Designing an antibody against a helix-turn-helix protein from Virgibacillus

A small helical protein can pose a mixed chemical problem. At this site, nonpolar side chains lie among acidic and basic ones, so a binder must cover greasy surface without burying a charge that has no partner. The target is an HTH araC/xylS-type domain-containing protein from Virgibacillus, possibly a single domain of it, and the binder is an antibody Fv. Every structure and binding effect described here is computed, and none is measured.

Target sequence: MSKDQASTEWEAAVEKVLDYIHHHLDSPIALSDLAAIASYSPYHLTIIFNKVTGISPFYYIFAVRIQTPRRYC

Starting design: VH: EVQLVESGGGLVQPGGSLRLSCAASGFTISSYSFHWVRQAPGKGLEWVSAIMRVRGQIYYADSVKGRFTISRDNSKNTLYLQMNSLRAEDTAVYYCARLIYDEGHPSSFLDVWGQGTLVTVSS VL: DIQMTQSPSSLSASVGDRVTITCQASQDIGSDLNWYQQKPGKAPKLLIYDAKTLHTGVPSRFSGSGSGTDFTFTISSLQPEDIATYYCQQDLTVPLTFGQGTKVEIK

Predicted complex (target, then binder):
Amino acid sequence: MSKDQASTEWEAAVEKVLDYIHHHLDSPIALSDLAAIASYSPYHLTIIFNKVTGISPFYYIFAVRIQTPRRYC
Amino acid sequence: EVQLVESGGGLVQPGGSLRLSCAASGFTISSYSFHWVRQAPGKGLEWVSAIMRVRGQIYYADSVKGRFTISRDNSKNTLYLQMNSLRAEDTAVYYCARLIYDEGHPSSFLDVWGQGTLVTVSS
Amino acid sequence: DIQMTQSPSSLSASVGDRVTITCQASQDIGSDLNWYQQKPGKAPKLLIYDAKTLHTGVPSRFSGSGSGTDFTFTISSLQPEDIATYYCQQDLTVPLTFGQGTKVEIK
């Protein structure tokens, strides 16, 4: 019987990154900050984020900001 | 035994609709991401749609966007593909496939495929 | 979108022959490349992922190599049960894309 994959290390890391993005939409978000939160290099974070969410961190942030009212600048 | 079984294929006229089902057994669909992949008769494999476990992110190929809808019903352990406004070029065997990660590489791949269900769109 | 180009489209070989299939990506995909086998009337079956890693239960006569844009799939000694169509697939991003396939036949 295959093991369920519901709580992979990748998905847990990406959830932390997603929470950070949503709490910091009104300020600059650096790839290096996301990588630190996830405990991966920026290169590995980008790959893992894409495989888990289907899109890049940059595109995700862009898409969410368009859907969220801006507070300033 | 881990298994996916597609159903709901058939003959339909252009402009018609069909709903495909992908029933899972031996595992829980809420724990995984899934892809639909199709294959026109005598042709290669073409990606159609995905539903991701994390945040329920959904993606479609440009060729089906606006006409097809992927969904799942966790209580029935079943994935669906609603196909509307069908065209002749949608004629294919439709597969559902389960996504698996290998965190050591990092990598992902489609490890379990159903046997497919044939959709024929013809006058 | 990332295009995947396979060569050859088909080949015919004898039992025991070494078979080589190539796959080229339209941009750098690192090692995010999978190989699938499809027998007539059957669903695809994963053989190799991450360019060179054999999936569980896959015979060691199958192998993969390459990175970046150029990848190779090899059957070291062709067996009768290896008659199938083989597909490469990039796994970097959606839309997932496949090579057009390589049909392998026995002479």
């Amino acid at each position: 019987m295959s093991k369920d994959q519901a709580s992979t290390e990748w998905e847990a890391a990406v959830e932390k990154v997603l929470d950070y993005i949503h709490h910091h939409l009104d300020s600059p978000i650096a790839l290096s900050d996301l990588a630190a939160i996830a405990s991966y290099s920026p290169y590995h974070l980008t790959i893992i984020f894409n495989k888990v969410t289907g899109i890049s961190p940059f595109y995700y942030i862009f898409a969410v900001r368009i859907q969220t009212p801006r507070r300033y600048c | 035994e881990v298994q996916l079984v597609e159903s709901g294929g058939g003959l339909v006229q252009p402009g018609g609709s069909l709903r495909l089902s992908c029933a899972a057994s031996g595992f829980t669909i809420s724990s995984y991401s899934f892809h639909w992949v199709r294959q026109a008769p005598g042709k290669g494999l073409e990606w159609v749609s995905a539903i991701m476990r994390v945040r329920g992110q959904i993606y479609y190929a440009d060729s089906v966007k606006g006409r097809f809808t992927i969904s799942r019903d966790n209580s029935k352990n079943t994935l669906y593909l609603q196909m509307n406004s069908l065209r002749a070029e949608d004629t294919a065997v439709y597969y559902c496939a389960r996504l698996i990660y290998d965190e050591g590489h990092p990598s992902s791949f489609l490890d379990v495929w159903g046997q497919g269900t044939l959709v024929t769109v013809s006058s | 979108d990332i295009q995947m180009t396979q060569s050859p489209s088909s080949l015919s070989a004898s039992v025991g022959d070494r078979v080589t299939i190539t796959c080229q990506a339209s941009q750098d995909i690192g090692s995010d490349l999978n190989w699938y086998q499809q027998k007539p009337g059957k669903a695809p079956k994963l053989l190799i992922y991450d360019a060179k890693t054999l999936h569980t239960g896959v015979p060691s006569r199958f192998s993969g190599s390459g990175s970046g844009t150029d990848f190779t799939f090899t059957i070291s000694s062709l067996q009768p049960e290896d008659i199938a169509t083989y597909y490469c697939q990039q796994d970097l991003t959606v839309p997932l894309t496949f090579g057009q396939g390589t049909k392998v036949e026995i002479k």

Numbering runs sequentially along each chain. Binder residues are marked heavy or light. In the starting model, heavy CDR-H2 faces the acidic target residues E11, E15 and D19, heavy CDR-H3 lies around target W10, and light D32 and D91 form salt bridges with target K51. Each round modifies the current lead, which at first is the starting design.

Round 1. Heavy Y101N and S107A both fall in CDR-H3. The tyrosine rests against target T8, W10, E11 and V52 and hydrogen-bonds to E11, while the serine only grazes target W10 and K51. Calculations indicate that the pair disfavors complex formation, and it is dropped. No reliable binding arrangement emerges. Losing the aromatic ring is the likelier cause, since asparagine covers much less surface, but the replacements are not tested separately.

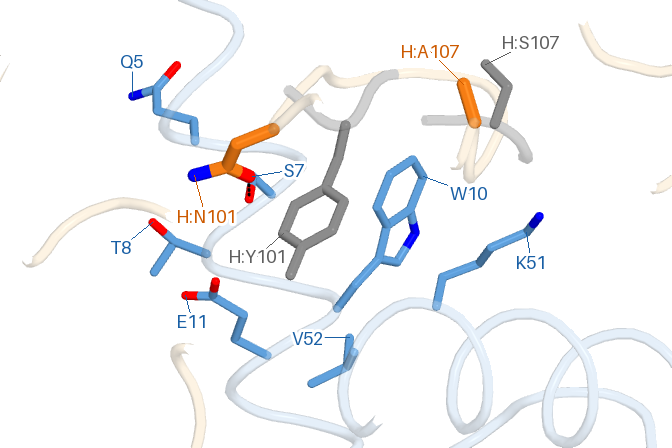
Heavy Y101N and S107A near target W10, E11, K51 and V52, with old side chains in gray, new ones in orange and target residues in blue. Only one of the repeated predictions is pictured each time, with dashes for its possible hydrogen bonds; the text goes by what most predictions agree on, which may be fewer bonds.

Round 2. Heavy R55K exchanges one positive side chain for another in CDR-H2. The arginine forms salt bridges with target E15 and D19 and lies against L18. Relative to the current lead, the predicted interaction is neither stronger nor weaker, and arginine stays. Lysine keeps the L18 contact but neither salt bridge. Heavy R53 now pairs with target E15, and light V94 gains a backbone hydrogen bond to target G54, which may compensate.

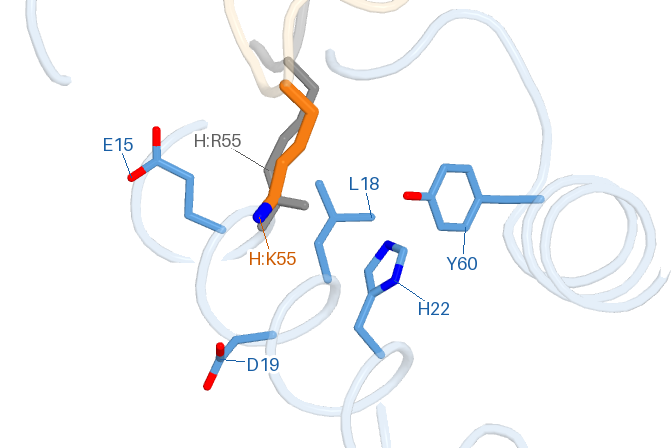
Heavy R55K beside target E15, L18, D19, H22 and Y60.

Round 3. Heavy S31L enlarges a CDR-H1 residue that brushes target D4, Q5 and A6, and heavy I100G removes a CDR-H3 side chain that brushes target Q5. The variant shows a predicted loss of affinity and is set aside. Its position on the target becomes uncertain. Such faint contacts do not explain the result, although glycine might loosen the loop just before heavy Y101.

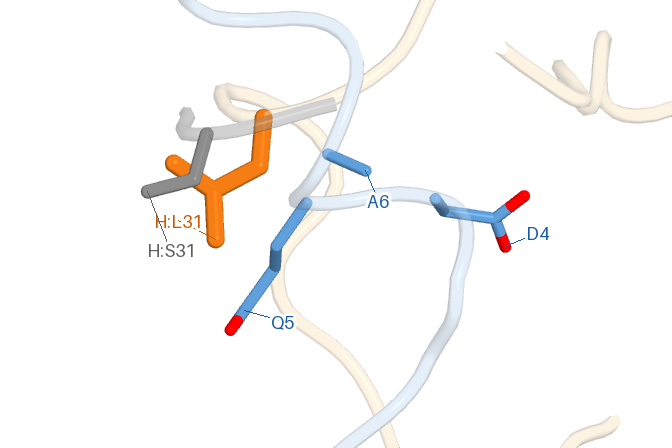
Heavy S31L beside target D4, Q5 and A6.

Round 4. Heavy D102E lengthens an acidic CDR-H3 residue that has only marginal contact with target W10. Calculations indicate a neutral effect on complex formation, so the lead is unchanged. The new residue hydrogen-bonds to W10 through its backbone, which requires no particular side chain. Heavy S31 gains a hydrogen bond to target D4, but heavy R53, V54 and Y101 each lose some contact with target E11, so gains and losses plausibly cancel.

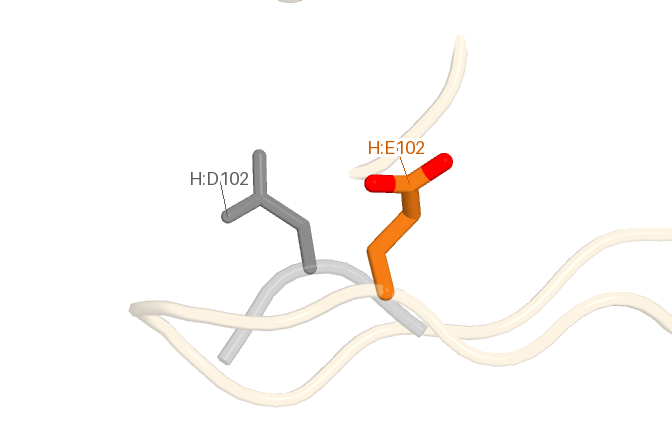
Heavy D102E, with no target residue near enough to be drawn.

Round 5. Heavy V54M alters a CDR-H2 valine that touches target E11, E15 and V52. Light T93D adds a charge in CDR-L3, where threonine skims target N50 and G54. The modelled interaction is about as strong as the current lead's, and neither replacement is kept. Methionine also reaches target L18, while aspartate meets target I55, S56 and Y59 and hydrogen-bonds to S56. Heavy Y59 loses its side-chain contact with target T53. The cost of stripping water from a carboxylate may offset the added contacts.

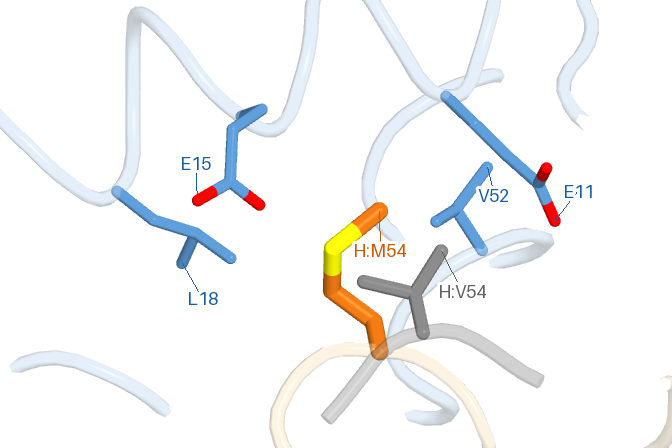
Heavy V54M among target E11, E15, L18 and V52.

Round 6. Heavy Y59H in CDR-H2 is combined with heavy P106L in CDR-H3. The tyrosine hydrogen-bonds to the backbone of target T53 and covers T53, G54 and I55, and the proline sits against target W10 and I47. This variant gives a large predicted gain in affinity and becomes the current lead. Histidine preserves the hydrogen bond and the contacts with G54 and I55. Leucine keeps both of proline's partners and adds target H44, though heavy Y101 loses its hydrogen bond to target E11. Fuller coverage of the largely nonpolar patch beside W10 is a reasonable explanation, but either replacement could be responsible.

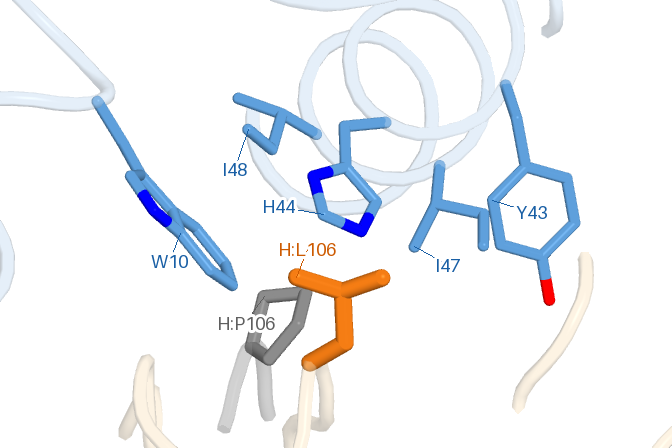
Heavy P106L beside target W10, Y43, H44, I47 and I48.

Round 7. Heavy I100Y and light V94F introduce aromatic rings. The isoleucine has no persistent target contact in the current lead, and the CDR-L3 valine touches target G54. Calculations indicate that the pair is neutral toward complex formation, and it is not retained. Tyrosine finds no lasting partner, and phenylalanine still meets only G54, so the rings apparently cover little new surface. Heavy Y101 gains a hydrogen bond to the backbone of target K51, while heavy H59 loses touch with target I55.

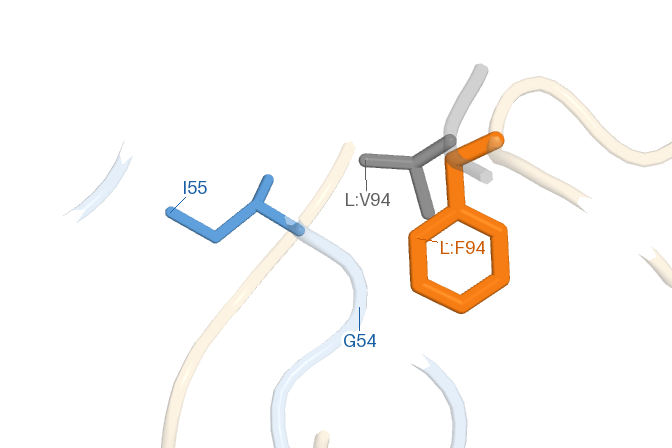
Light V94F next to target G54 and I55.

Round 8. Heavy R55K is now paired with heavy Y101W. The arginine bridges target E15 and D19 and touches L18, and the tyrosine lies among target W10, E11, K51 and V52. Relative to the current lead, the predicted interaction is much weaker, and the variant is discarded. The model settles on no dependable complex. Because R55K alone is neutral in the starting design, suspicion falls on tryptophan, whose larger ring may not fit the space that tyrosine occupies.

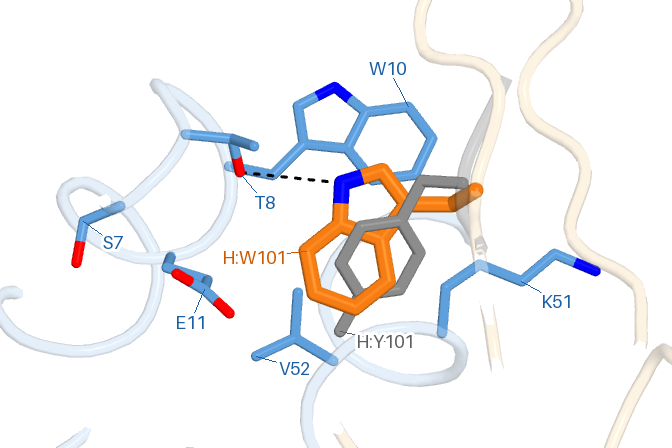
Heavy Y101W among target T8, W10, E11, K51 and V52.

Round 9. Heavy Q57R places a positive charge on a CDR-H2 residue that leans against target Y60. Predicted affinity is at parity with the lead, which keeps its glutamine. Arginine makes the same contact and forms no salt bridge, suggesting that its charge has little to do here.

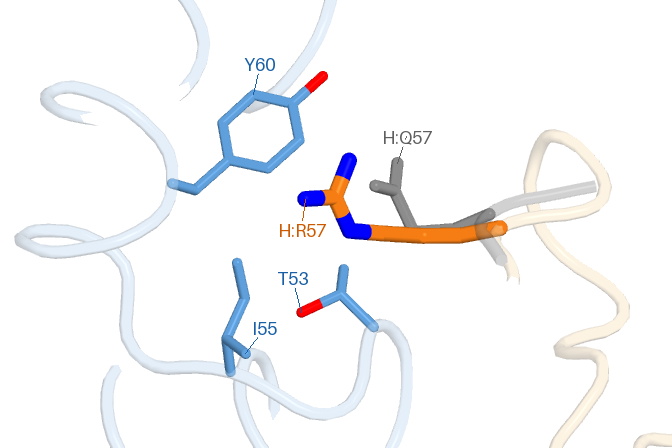
Heavy Q57R near target T53, I55 and Y60.

Round 10. Heavy M52L changes a CDR-H2 methionine that contacts target T53, and light T93A trims the threonine that skims target N50 and G54. Calculations indicate that the pair strongly disfavors complex formation, and both original residues stay. Leucine still contacts T53, and alanine still grazes N50, so the contacts do not account for so large an effect. Branching at heavy 52 or lost polarity at light 93 could matter, but this round cannot distinguish them.

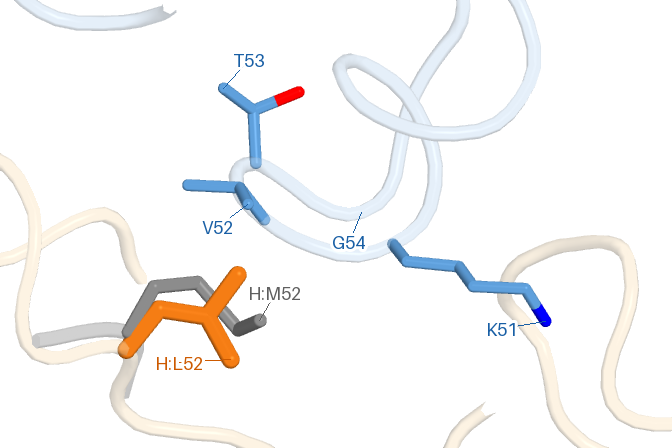
Heavy M52L beside target K51, V52, T53 and G54.

Round 11. Heavy Y101P, made alone, replaces the tyrosine that contacts target W10, E11, K51 and V52. The predicted interaction is far weaker than the current lead's, and tyrosine is retained. No trustworthy placement of the antibody results. The effect belongs to this position alone, although proline both removes the aromatic ring and constrains the backbone, and either could disrupt the fit.

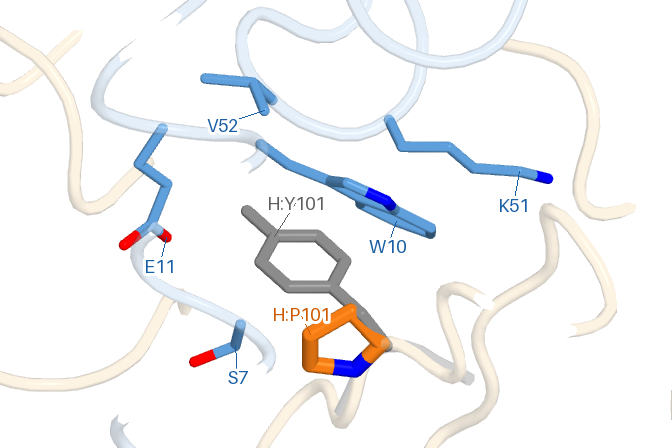
Heavy Y101P near target S7, W10, E11, K51 and V52.

Round 12. Heavy Q57L makes the residue beside target Y60 nonpolar. The variant shows a predicted gain in affinity and takes over as the lead. Leucine keeps the Y60 contact and adds target T53, while heavy E103 gains contact with target T8. Since glutamine and arginine perform alike here, the likely advantage is a hydrocarbon side chain that covers the tyrosine ring and the threonine without burying a polar group.

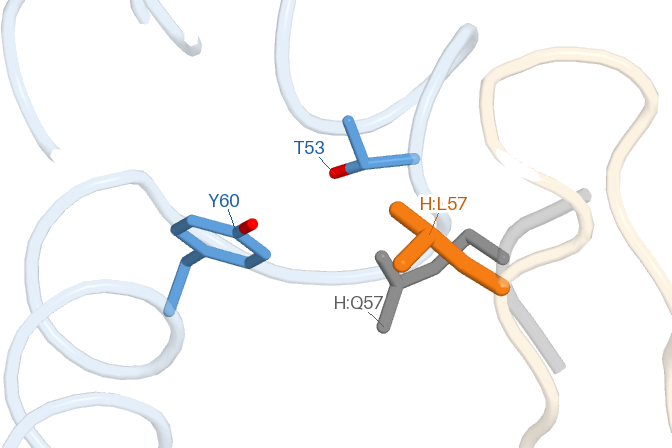
Heavy Q57L beside target T53 and Y60.

Round 13. Heavy F27L alters a CDR-H1 residue in faint contact with target D4, and heavy Y101D replaces the ring lying against target T8, W10, E11, K51 and V52. Calculations indicate that complex formation is strongly disfavored, so neither is adopted. The binding arrangement is again unresolved. Aspartate would give up the ring and put a negative charge near E11, which fits the other results at heavy 101, though F27L may contribute.

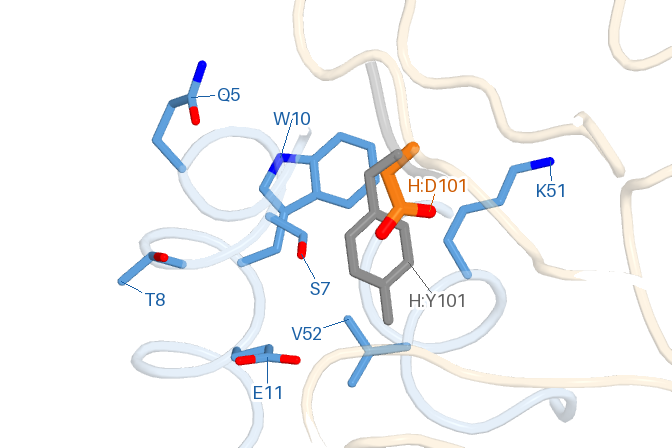
Heavy Y101D among target T8, W10, E11, K51 and V52.

Round 14. Heavy L106I substitutes an isomer for the leucine that touches target W10, H44, I47 and I48. Relative to the current lead, the modelled interaction is essentially unchanged, and leucine stays. Isoleucine keeps these contacts except I48, and heavy I100 now meets target Q5. The patch seems to accept aliphatic bulk of either shape.

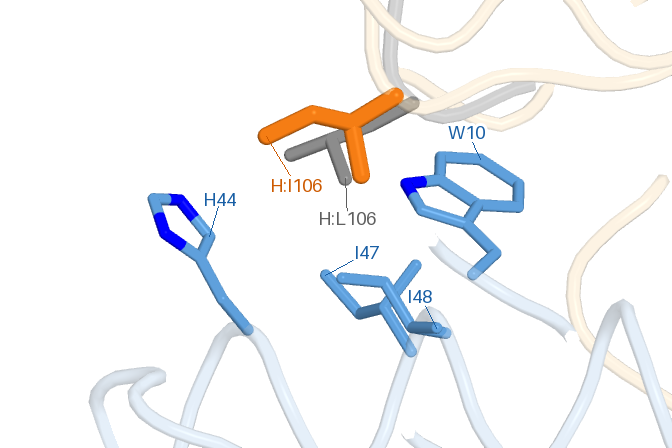
Heavy L106I beside target W10, H44, I47 and I48.

Round 15. Heavy V54I enlarges the valine against target E11 and V52, and heavy S107I enlarges the serine that grazes target W10 and K51. The variant carries a predicted loss of affinity and is dropped. Heavy I54 reaches target V14, E15, L18, V52 and T53, whereas heavy I107 remains peripheral. Neither heavy I54 nor Y101 now lies against target E11. Wider contact may come at the expense of the fit around E11, but the two replacements are not separated.

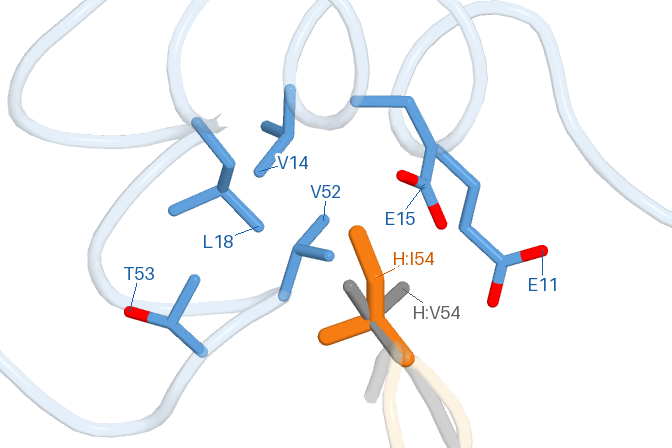
Heavy V54I among target E11, V14, E15, L18, V52 and T53.

Round 16. Heavy Y32S and light T93E act on separate edges of the site. The CDR-H1 tyrosine hydrogen-bonds to the backbone of target K3 and Q5 and lies against D4 and Q5. The threonine, in this lead, hydrogen-bonds to target N50 and the backbone of G54. Calculations indicate no clear effect on complex formation, and the lead stands. Serine makes no lasting contact, and glutamate only brushes N50. Heavy F27, H59 and I100 pick up target K3, G54 and Q5, respectively, so the lost hydrogen bonds appear replaceable, perhaps because they are exposed to water.

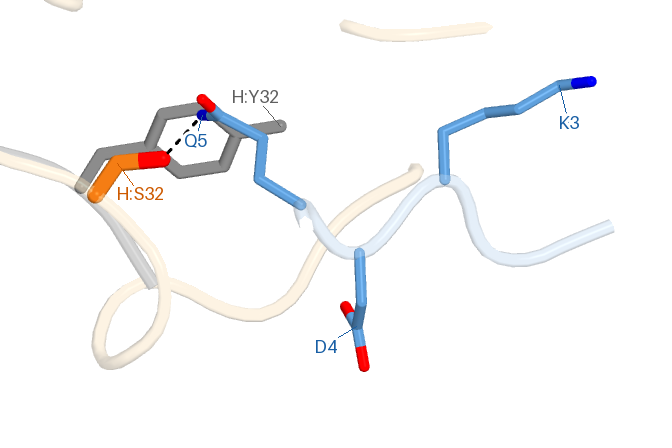
Heavy Y32S near target K3, D4 and Q5.

Round 17. Heavy S108T adds a methyl group to a CDR-H3 serine that scarcely reaches target K51. Light V94L extends a valine that touches target G54 and shares a backbone hydrogen bond with it. Relative to the current lead, the predicted interaction is stronger, and both replacements are carried forward. Threonine now rests against K51, and leucine and heavy H59 both contact G54, although light residues 93 and 94 lose their hydrogen bonds to it. Closer nonpolar packing may outweigh those losses, but neither replacement can be credited alone.

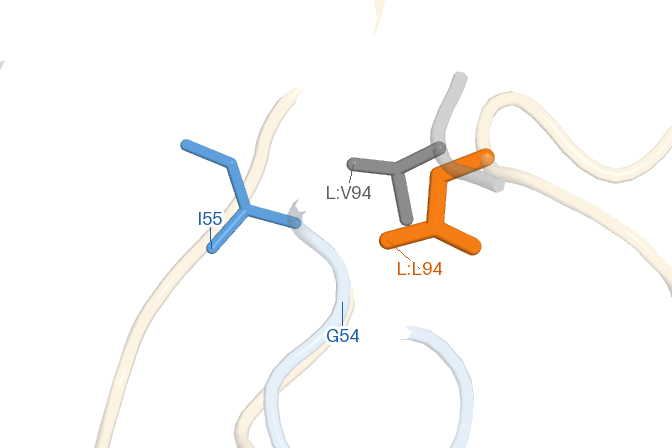
Light V94L next to target G54 and I55.

Round 18. Heavy R53K changes a CDR-H2 arginine that touches target A6 and E11 and forms a salt bridge with E11. The variant is at predicted parity in affinity, so arginine remains. Lysine loses the A6 contact but keeps the salt bridge, suggesting that positive charge matters more here than the group that carries it.

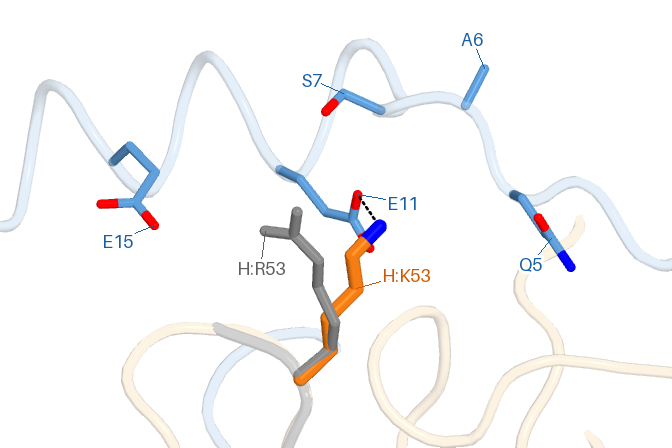
Heavy R53K near target Q5, A6, S7, E11 and E15.

The best design overall is the lead from round 17, which carries heavy Q57L, Y59H, P106L and S108T together with light V94L. Its interface is modelled with confidence, and its predicted binding is far better than that of the starting design.

Final design: VH: EVQLVESGGGLVQPGGSLRLSCAASGFTISSYSFHWVRQAPGKGLEWVSAIMRVRGLIHYADSVKGRFTISRDNSKNTLYLQMNSLRAEDTAVYYCARLIYDEGHLSTFLDVWGQGTLVTVSS VL: DIQMTQSPSSLSASVGDRVTITCQASQDIGSDLNWYQQKPGKAPKLLIYDAKTLHTGVPSRFSGSGSGTDFTFTISSLQPEDIATYYCQQDLTLPLTFGQGTKVEIK

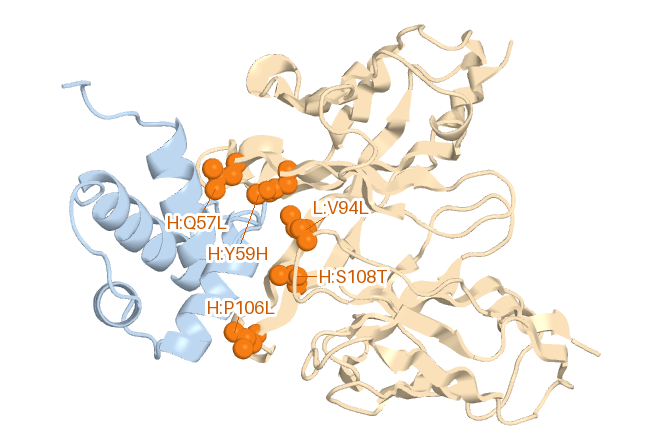
The whole final complex, with the target in pale blue, the binder in pale orange and the side chains that differ from the start as orange spheres.

For this target, the predictions favor a nonpolar and aromatic center bordered by matched charges. Tyrosine is preferred at heavy 101, against target T8, W10, E11 and V52. The best models place leucine or isoleucine at heavy 106 beside target W10 and I47, and leucine at heavy 57 against target T53 and Y60. Heavy H59 hydrogen-bonds to the backbone of target T53, light L94 covers target G54, and heavy T108 meets target K51, though each is supported only as part of a pair.

Around this center, the favored design presents positive side chains at heavy 53 and 55 to target E11, E15 and D19, with lysine tolerated at either. Light D32 and D91 pair with target K51, and heavy E103 hydrogen-bonds to target T8 and the backbone of E9 and W10, but these three positions are never varied.

The predictions argue most consistently against replacing heavy Y101, since every variant that does so loses a well-defined complex. They also discourage heavy M52L with light T93A, heavy V54I with S107I, and heavy S31L with I100G. Extra charge at heavy 57 or light 93, and aromatic bulk at heavy 100 and light 94, bring no predicted benefit in the variants tried.